The binder covers a surface of a bacterial XdhC-CoxI domain-containing protein where exposed β-strands meet neighboring loops and the N-terminal helix. Nonpolar side chains lie across this surface, with charged groups among and around them.

Target sequence: MALAEDLAVRDRWVAEGKKVAVATVISAVGSTPRPPGSRLLLSSAGEVVGSVSSGCVEGDVTVRAEAVLAGADPNVVTYGITDDQAFEVGLSCGGTIRVLIERW

Starting design, a 73-residue minibinder: DIIAEVRRQAKRLKGYAPLEANSAARARRMLRRLRREFAAEGPVIVVRRFRDQDGRPVYVFRIYYDRELYLAQ

Backbone model:
């Protein structure tokens, strides 16, 4: 999703009185579901827009984004699946992404 | 080429294209490279320091081809 579209979602949620967190893929190595620059937005009402991994790690990302909205510092998190693990379970996630999670 | 990919994504998205570096020295070298590589295009380049889960520094580069989007943040 383009940055302008992401900002429009954020601005709309802020106008509704919500807090917003953003998770951004800042680097990727190997086969990864989404390229660097991909974003997931979370509102304080639990709304989600976008994706960082097409379902592979969104559960954990959401938990950490909720923590950021609750006061945790922004941080970078590494998510990876080995090629062997991906092959054995038929997943498309055979690489490593690093995700920046911050309040927006 | 990582620079070419970054340029392609930044132009396509009309905004932020992230890169990272794990030390101040590497961040300074990367910033110098980015300013050289993108000189003709004139994007806004921003660097901010974060930490990973082990407490190690992570320098994140944001490259904006649209000044209005940079200002909207």
């Amino acid at each position: 999703m383009a940055l302008a579209e992401d900002l429009a979602v954020r601005d709309r949620w802020v106008a509704e009185g919500k807090k917003v967190a953003v998770a951004t893929v800042i680097s990727a190595v190997g086969s990864t579901p989404r390229p660097p620059g991909s974003r997931l937005l979370l509102s304080s009402a639990g709304e989600v827009v976008g994706s960082v991994s097409s379902g592979c790690v969104e559960g954990d990302v959401t938990v950490r984004a909720e923590a950021v909205l609750a006061g945790a510092d922004p941080n970078v998190v590494t998510y990876g699946i080995t090629d062997d693990q991906a092959f054995e379970v038929g997943l498309s996630c055979g690489g490593t992404i690093r995700v920046l999670i911050e309040r927006w | 080429d990582i620079i070419a990919e970054v340029r392609r994504q930044a132009k396509r998205l009309k905004g932020y294209a992230p890169l990272e570096a794990n030390s101040a020295a590497r961040a300074r070298r990367m910033l110098r490279r980015l300013r050289r590589e993108f000189a003709a295009e004139g994007p806004v380049i921003v660097v901010r320091r974060f930490r990973d889960q082990d407490g190690r520094p992570v320098y994140v580069f944001r490259i904006y081809y649209d000044r209005e989007l940079y200002l909207a943040q």

All structures and binding outcomes here are computed predictions, with no affinity measurements behind them. Each variant adds one mutation to the best design so far and is compared with that design.

The P18->R variant's predicted affinity sinks below that of the starting design. In the binder's first strand, P18 rests against target I26, P36 and G37. Arginine keeps I26 and reaches target T24, but it gives up the loop contacts and brings its positive charge close to target R39. Charge repulsion and the loss of a compact fit probably outweigh a new hydrogen bond from binder R12 to the backbone of target P36. P18 stays.

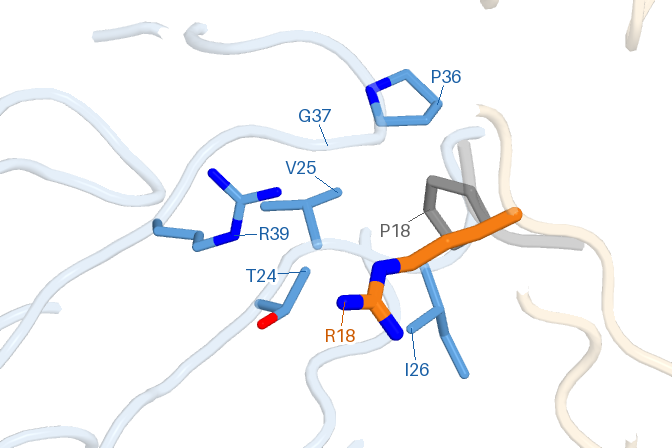
P18->R near target T24, I26, P36, G37 and R39, with the old side chain in gray, the new one in orange and target residues in blue. Only one of the repeated predictions is pictured each time, with dashes for its possible hydrogen bonds; the text counts only contacts that most of the models share.

Introducing V58->M into the binder decreases its predicted affinity for the target. Both side chains at this third-strand position touch target V76, so the longer methionine finds no additional partner. Meanwhile, binder E20 stops packing against target R98. A short, β-branched valine suits a strand, and the flexible methionine may disturb its neighbors for no return. V58 stays.

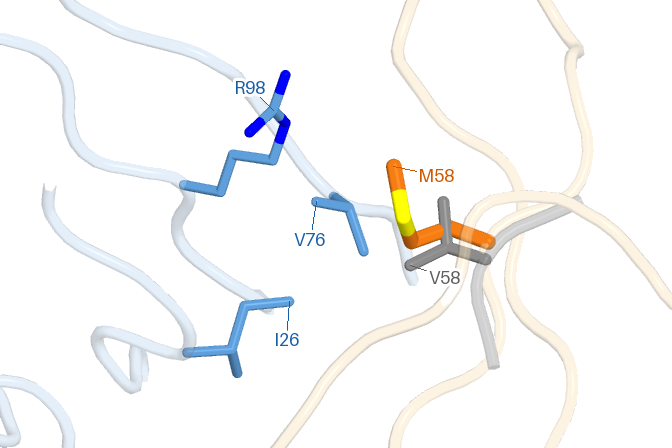
V58->M with target I26, V76 and R98.

The short version for L13->D: better predicted binding. In the binder's first helix, leucine and aspartate alike only graze target A2 and L3. The differences appear nearby, where binder Q9 now meets target P36 and binder K14 meets target G37, although K14 also approaches the like charge of target R34. Replacing a little-used hydrophobic side chain may let this stretch settle against the target's loop, which would make the benefit indirect. D13 is carried forward.

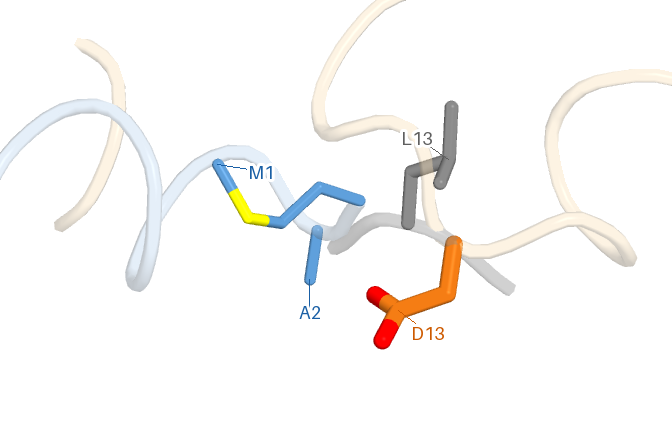
L13->D with target M1 and A2.

The K14->E variant's affinity is expected to stay level with the best design so far. Either residue in this binder loop lies against target G37 and makes a backbone hydrogen bond to target R39. Glutamate removes the positive charge near target R34 without any apparent reward, suggesting that this repulsion costs little. K14 is retained.

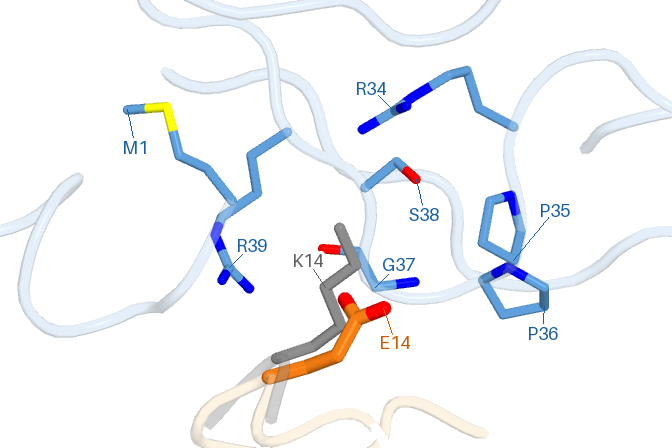
K14->E with target M1 and the stretch from R34 to R39.

Introducing D52->N leaves the binder's computed affinity essentially unchanged. D52, in the second strand, only brushes target V76. The similarly sized asparagine forms a hydrogen bond to target R98, while binder Q9 loses its contact with target P36. These changes may offset each other, or both may be minor. The negative charge seems dispensable, but with no gain from removing it, D52 stays.

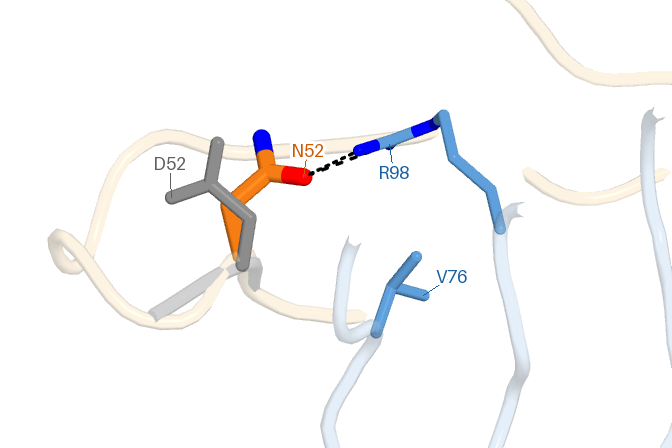
D52->N with target V76 and R98.

The short version for R12->A: likely no change in modelled binding. R12 extends from the binder's first helix and just reaches target P35 and P36, whereas alanine makes no lasting contact. Since most of the side chain can go without penalty, that light touch probably contributes little. The mutation is not kept.

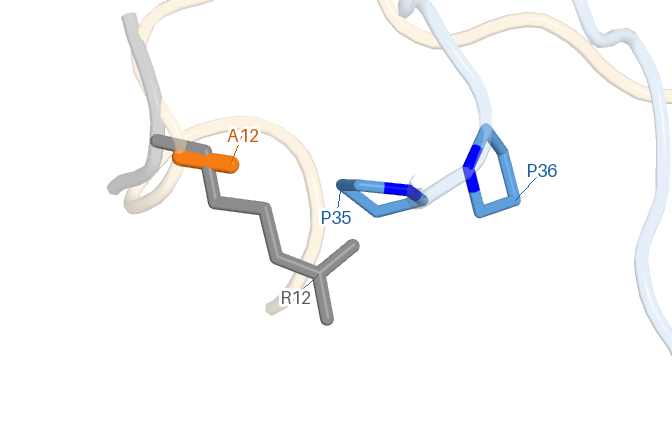
R12->A with target P35 and P36.

The Y65->F variant's predicted affinity rises above the best design so far. The mutation removes a hydroxyl from a binder loop, and neither ring has a persistent contact with the target. Elsewhere, binder D13 gains a salt bridge with target R39 and a hydrogen bond to the backbone of target L3. Binder K14 shifts onto target A2, leaving the like charge of target R34 and giving up its contact with G37 and its backbone hydrogen bond to R39.

Firmer anchoring through D13 could account for the gain, since a carboxylate suits both an arginine and the exposed backbone amides at the start of a helix. The contacts do not explain how position 65 would bring this about. F65 is carried forward with D13.

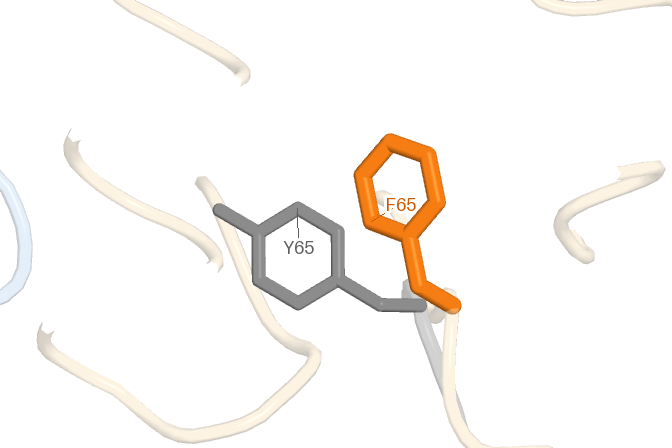
Y65->F, with no target residue close enough to be drawn.

Introducing F50->R sharply decreases the binder's predicted affinity. F50, in the second strand, lays its ring against target P74 and L100. The arginine variant cannot be placed reliably on the target, so its contacts are unknown. The likely problem is the exchange of a broad nonpolar surface for a charge that is costly to bury against proline and leucine. F50 stays.

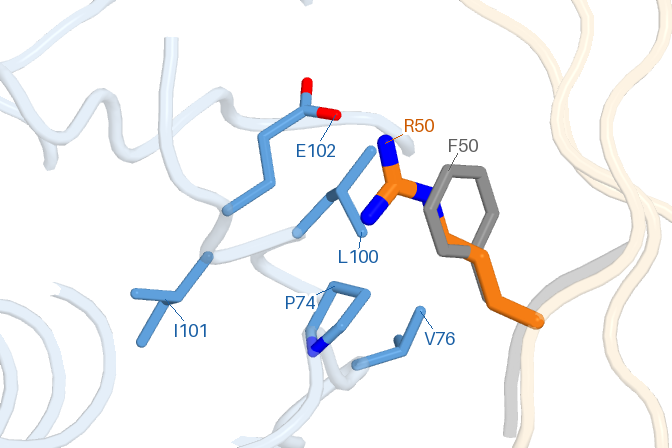
F50->R laid onto the earlier design's pose, with target P74, V76, L100, I101 and E102.

The short version for R33->E: no change in binding is expected. This position in the binder's second helix has no sustained contact with the target, whether it holds arginine or glutamate. That presumably explains why even a charge reversal is tolerated. R33 is retained.

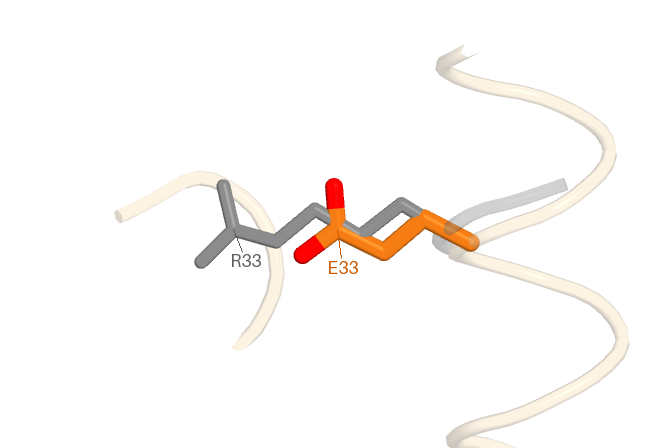
R33->E, with no target residue near enough to appear.

The L69->F variant's computed affinity falls below the best design so far. From the binder's third helix, L69 sits against L3 and A4 of the target's N-terminal helix. Phenylalanine keeps both and adds target L7, and binder P18 picks up target P36. However, binder V60 loses target L100 and binder K14 loses target A2. The larger ring may shift the binder enough to loosen packing on the target's strands, so that extra local contact comes at a net cost. L69 stays.

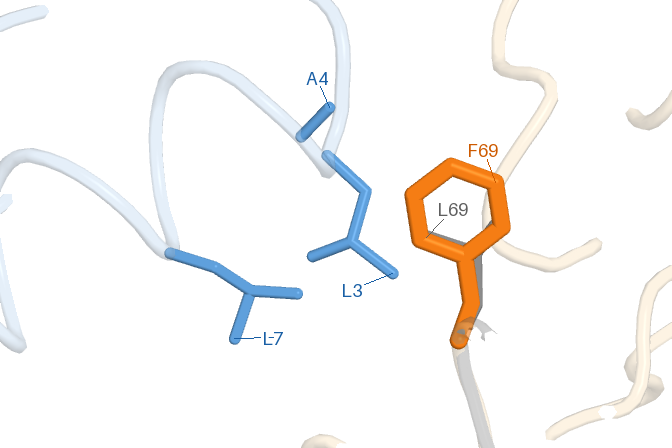
L69->F with target L3, A4 and L7.

Introducing Q9->Y leaves predicted affinity about where it is. Glutamine and tyrosine both lean on target P36 from the binder's first helix. With tyrosine, binder P18 also touches that proline and binder Y64 touches target L3, but these additions appear too marginal to matter. Q9 is retained.

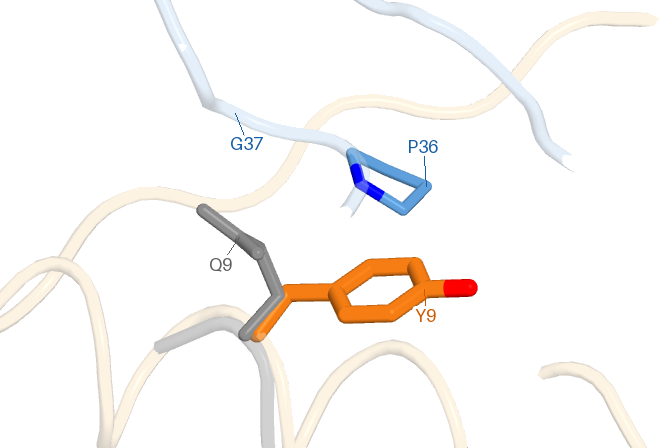
Q9->Y with target P36 and G37.

The short version for D52->W: far worse predicted binding. In the best design so far, D52 lies against target V76, and the flanking binder residues R51 and Q53 form backbone-to-backbone hydrogen bonds with that same valine. The tryptophan variant yields no trustworthy bound arrangement. Because asparagine is tolerated here, bulk is a more plausible cause than loss of charge: the indole may prevent the backbones from pairing. D52 stays.

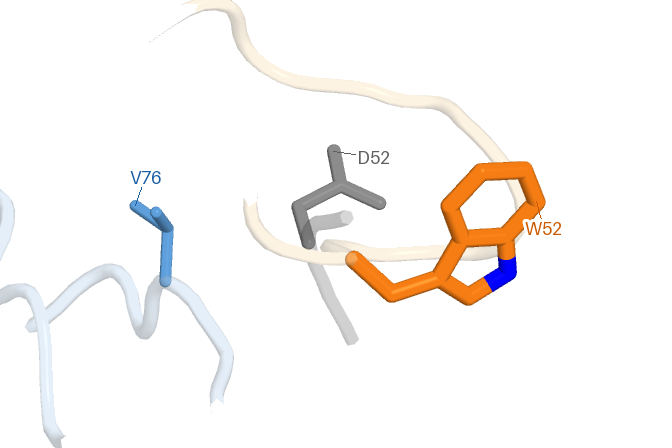
D52->W laid onto the earlier design's pose, with target V76.

The R12->I variant's modelled affinity stays level with the best design so far. Binder R12 rests on target P35 in the current design. Isoleucine loses that contact, while binder P18 gains one with target P36. Together with the alanine result, this suggests that the interface depends little on the side chain at position 12. The mutation is not kept.

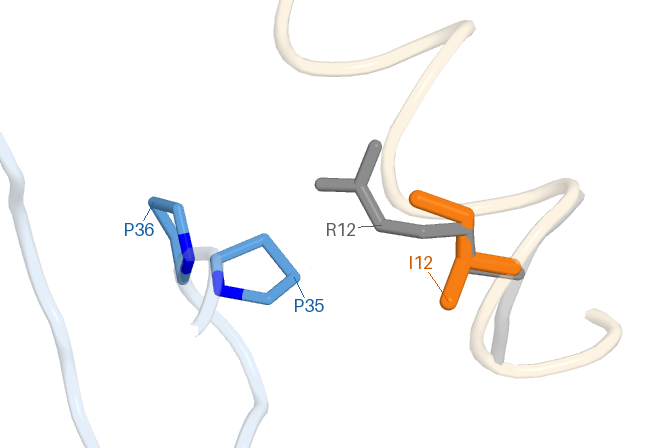
R12->I with target P35 and P36.

Introducing L19->E makes no clear difference to predicted affinity. Although it lies between the interface residues P18 and E20 in the binder's first strand, position 19 only skims target I26 with either side chain. Side chains alternate faces along a strand, so this one probably points mostly away. Binder Q73 gains a hydrogen bond to target W104 and binder D52 loses its packing against target V76, with no evident net effect. L19 is retained.

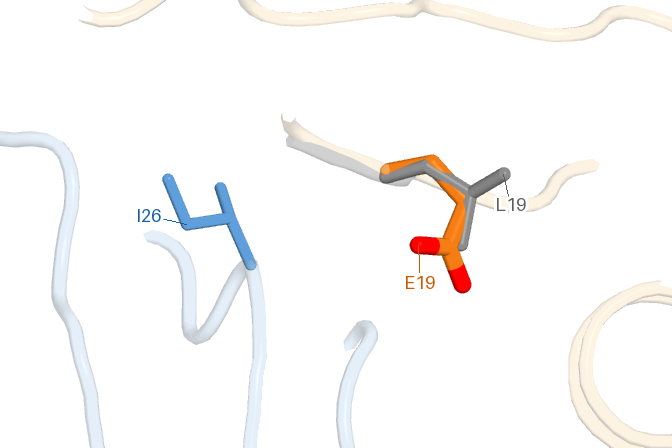
L19->E with target I26.

The short version for E5->D: about the same predicted binding. E5, in the binder's first helix, has only a glancing contact with target P36. Aspartate keeps the charge but is a methylene shorter and no longer holds any target contact, a loss that seems immaterial. E5 stays.

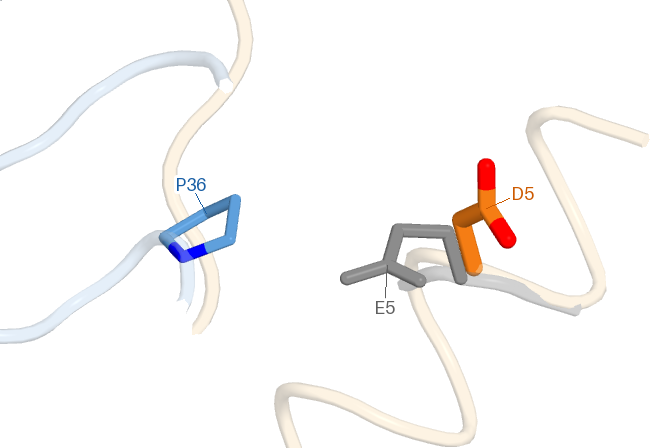
E5->D with target P36.

The Q9->R variant's affinity is predicted to match the best design so far. Arginine preserves the contact with target P36 and adds a hydrogen bond to the backbone of target I26. Such a bond replaces bonds to water and restrains a flexible side chain, which may leave little net benefit. Glutamine, tyrosine and arginine all reach P36 and fare alike. Q9 stays.

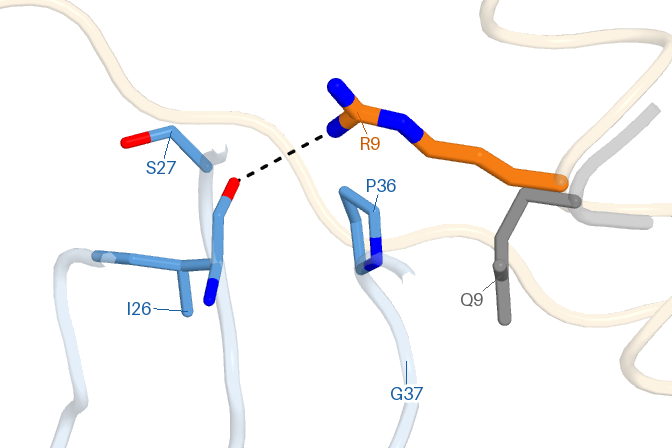
Q9->R with target I26, S27, P36 and G37.

The best design overall carries L13->D and Y65->F. It is predicted to bind far better than the starting design, and its interface is modelled with confidence.

Final sequence: DIIAEVRRQAKRDKGYAPLEANSAARARRMLRRLRREFAAEGPVIVVRRFRDQDGRPVYVFRIYFDRELYLAQ

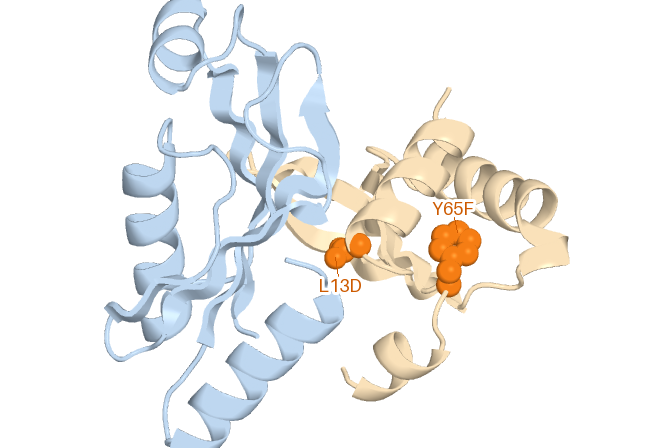
The whole final complex, with the target in pale blue, the binder in pale orange and the changed side chains, D13 and F65, as orange spheres.

Against this target, the predictions favor closely fitted nonpolar side chains on the binder's strands. These are an aromatic F50 against target P74 and L100, a compact P18 against target I26 and G37, and a short, branched V58 against target V76. On the target's N-terminal helix, leucine is preferred to phenylalanine at binder position 69. Binder V60 on target I26 and L100 and binder Y16 on target L3 extend this packing, although no variant tests them.

Around that packing, the predictions favor aspartate over leucine at binder position 13, where in the final model it pairs with target R39 and the backbone of target L3. They also favor phenylalanine at binder position 65, apparently through an indirect effect. The model retains salt bridges from binder E20 to target R98 and from binder R62 to target E102, along with backbone pairing of binder R51 and Q53 with target V76, though their individual contributions are untested. Within that paired stretch, binder position 52 suits a small residue such as aspartate or asparagine.

The predictions argue against arginine at binder positions 18 and 50, and against extra bulk at 52, 58 and 69, with the largest penalties for F50->R and D52->W. Binder positions 5, 9, 12, 14, 19 and 33 tolerate the mutations tried, but none of those mutations improves predicted binding.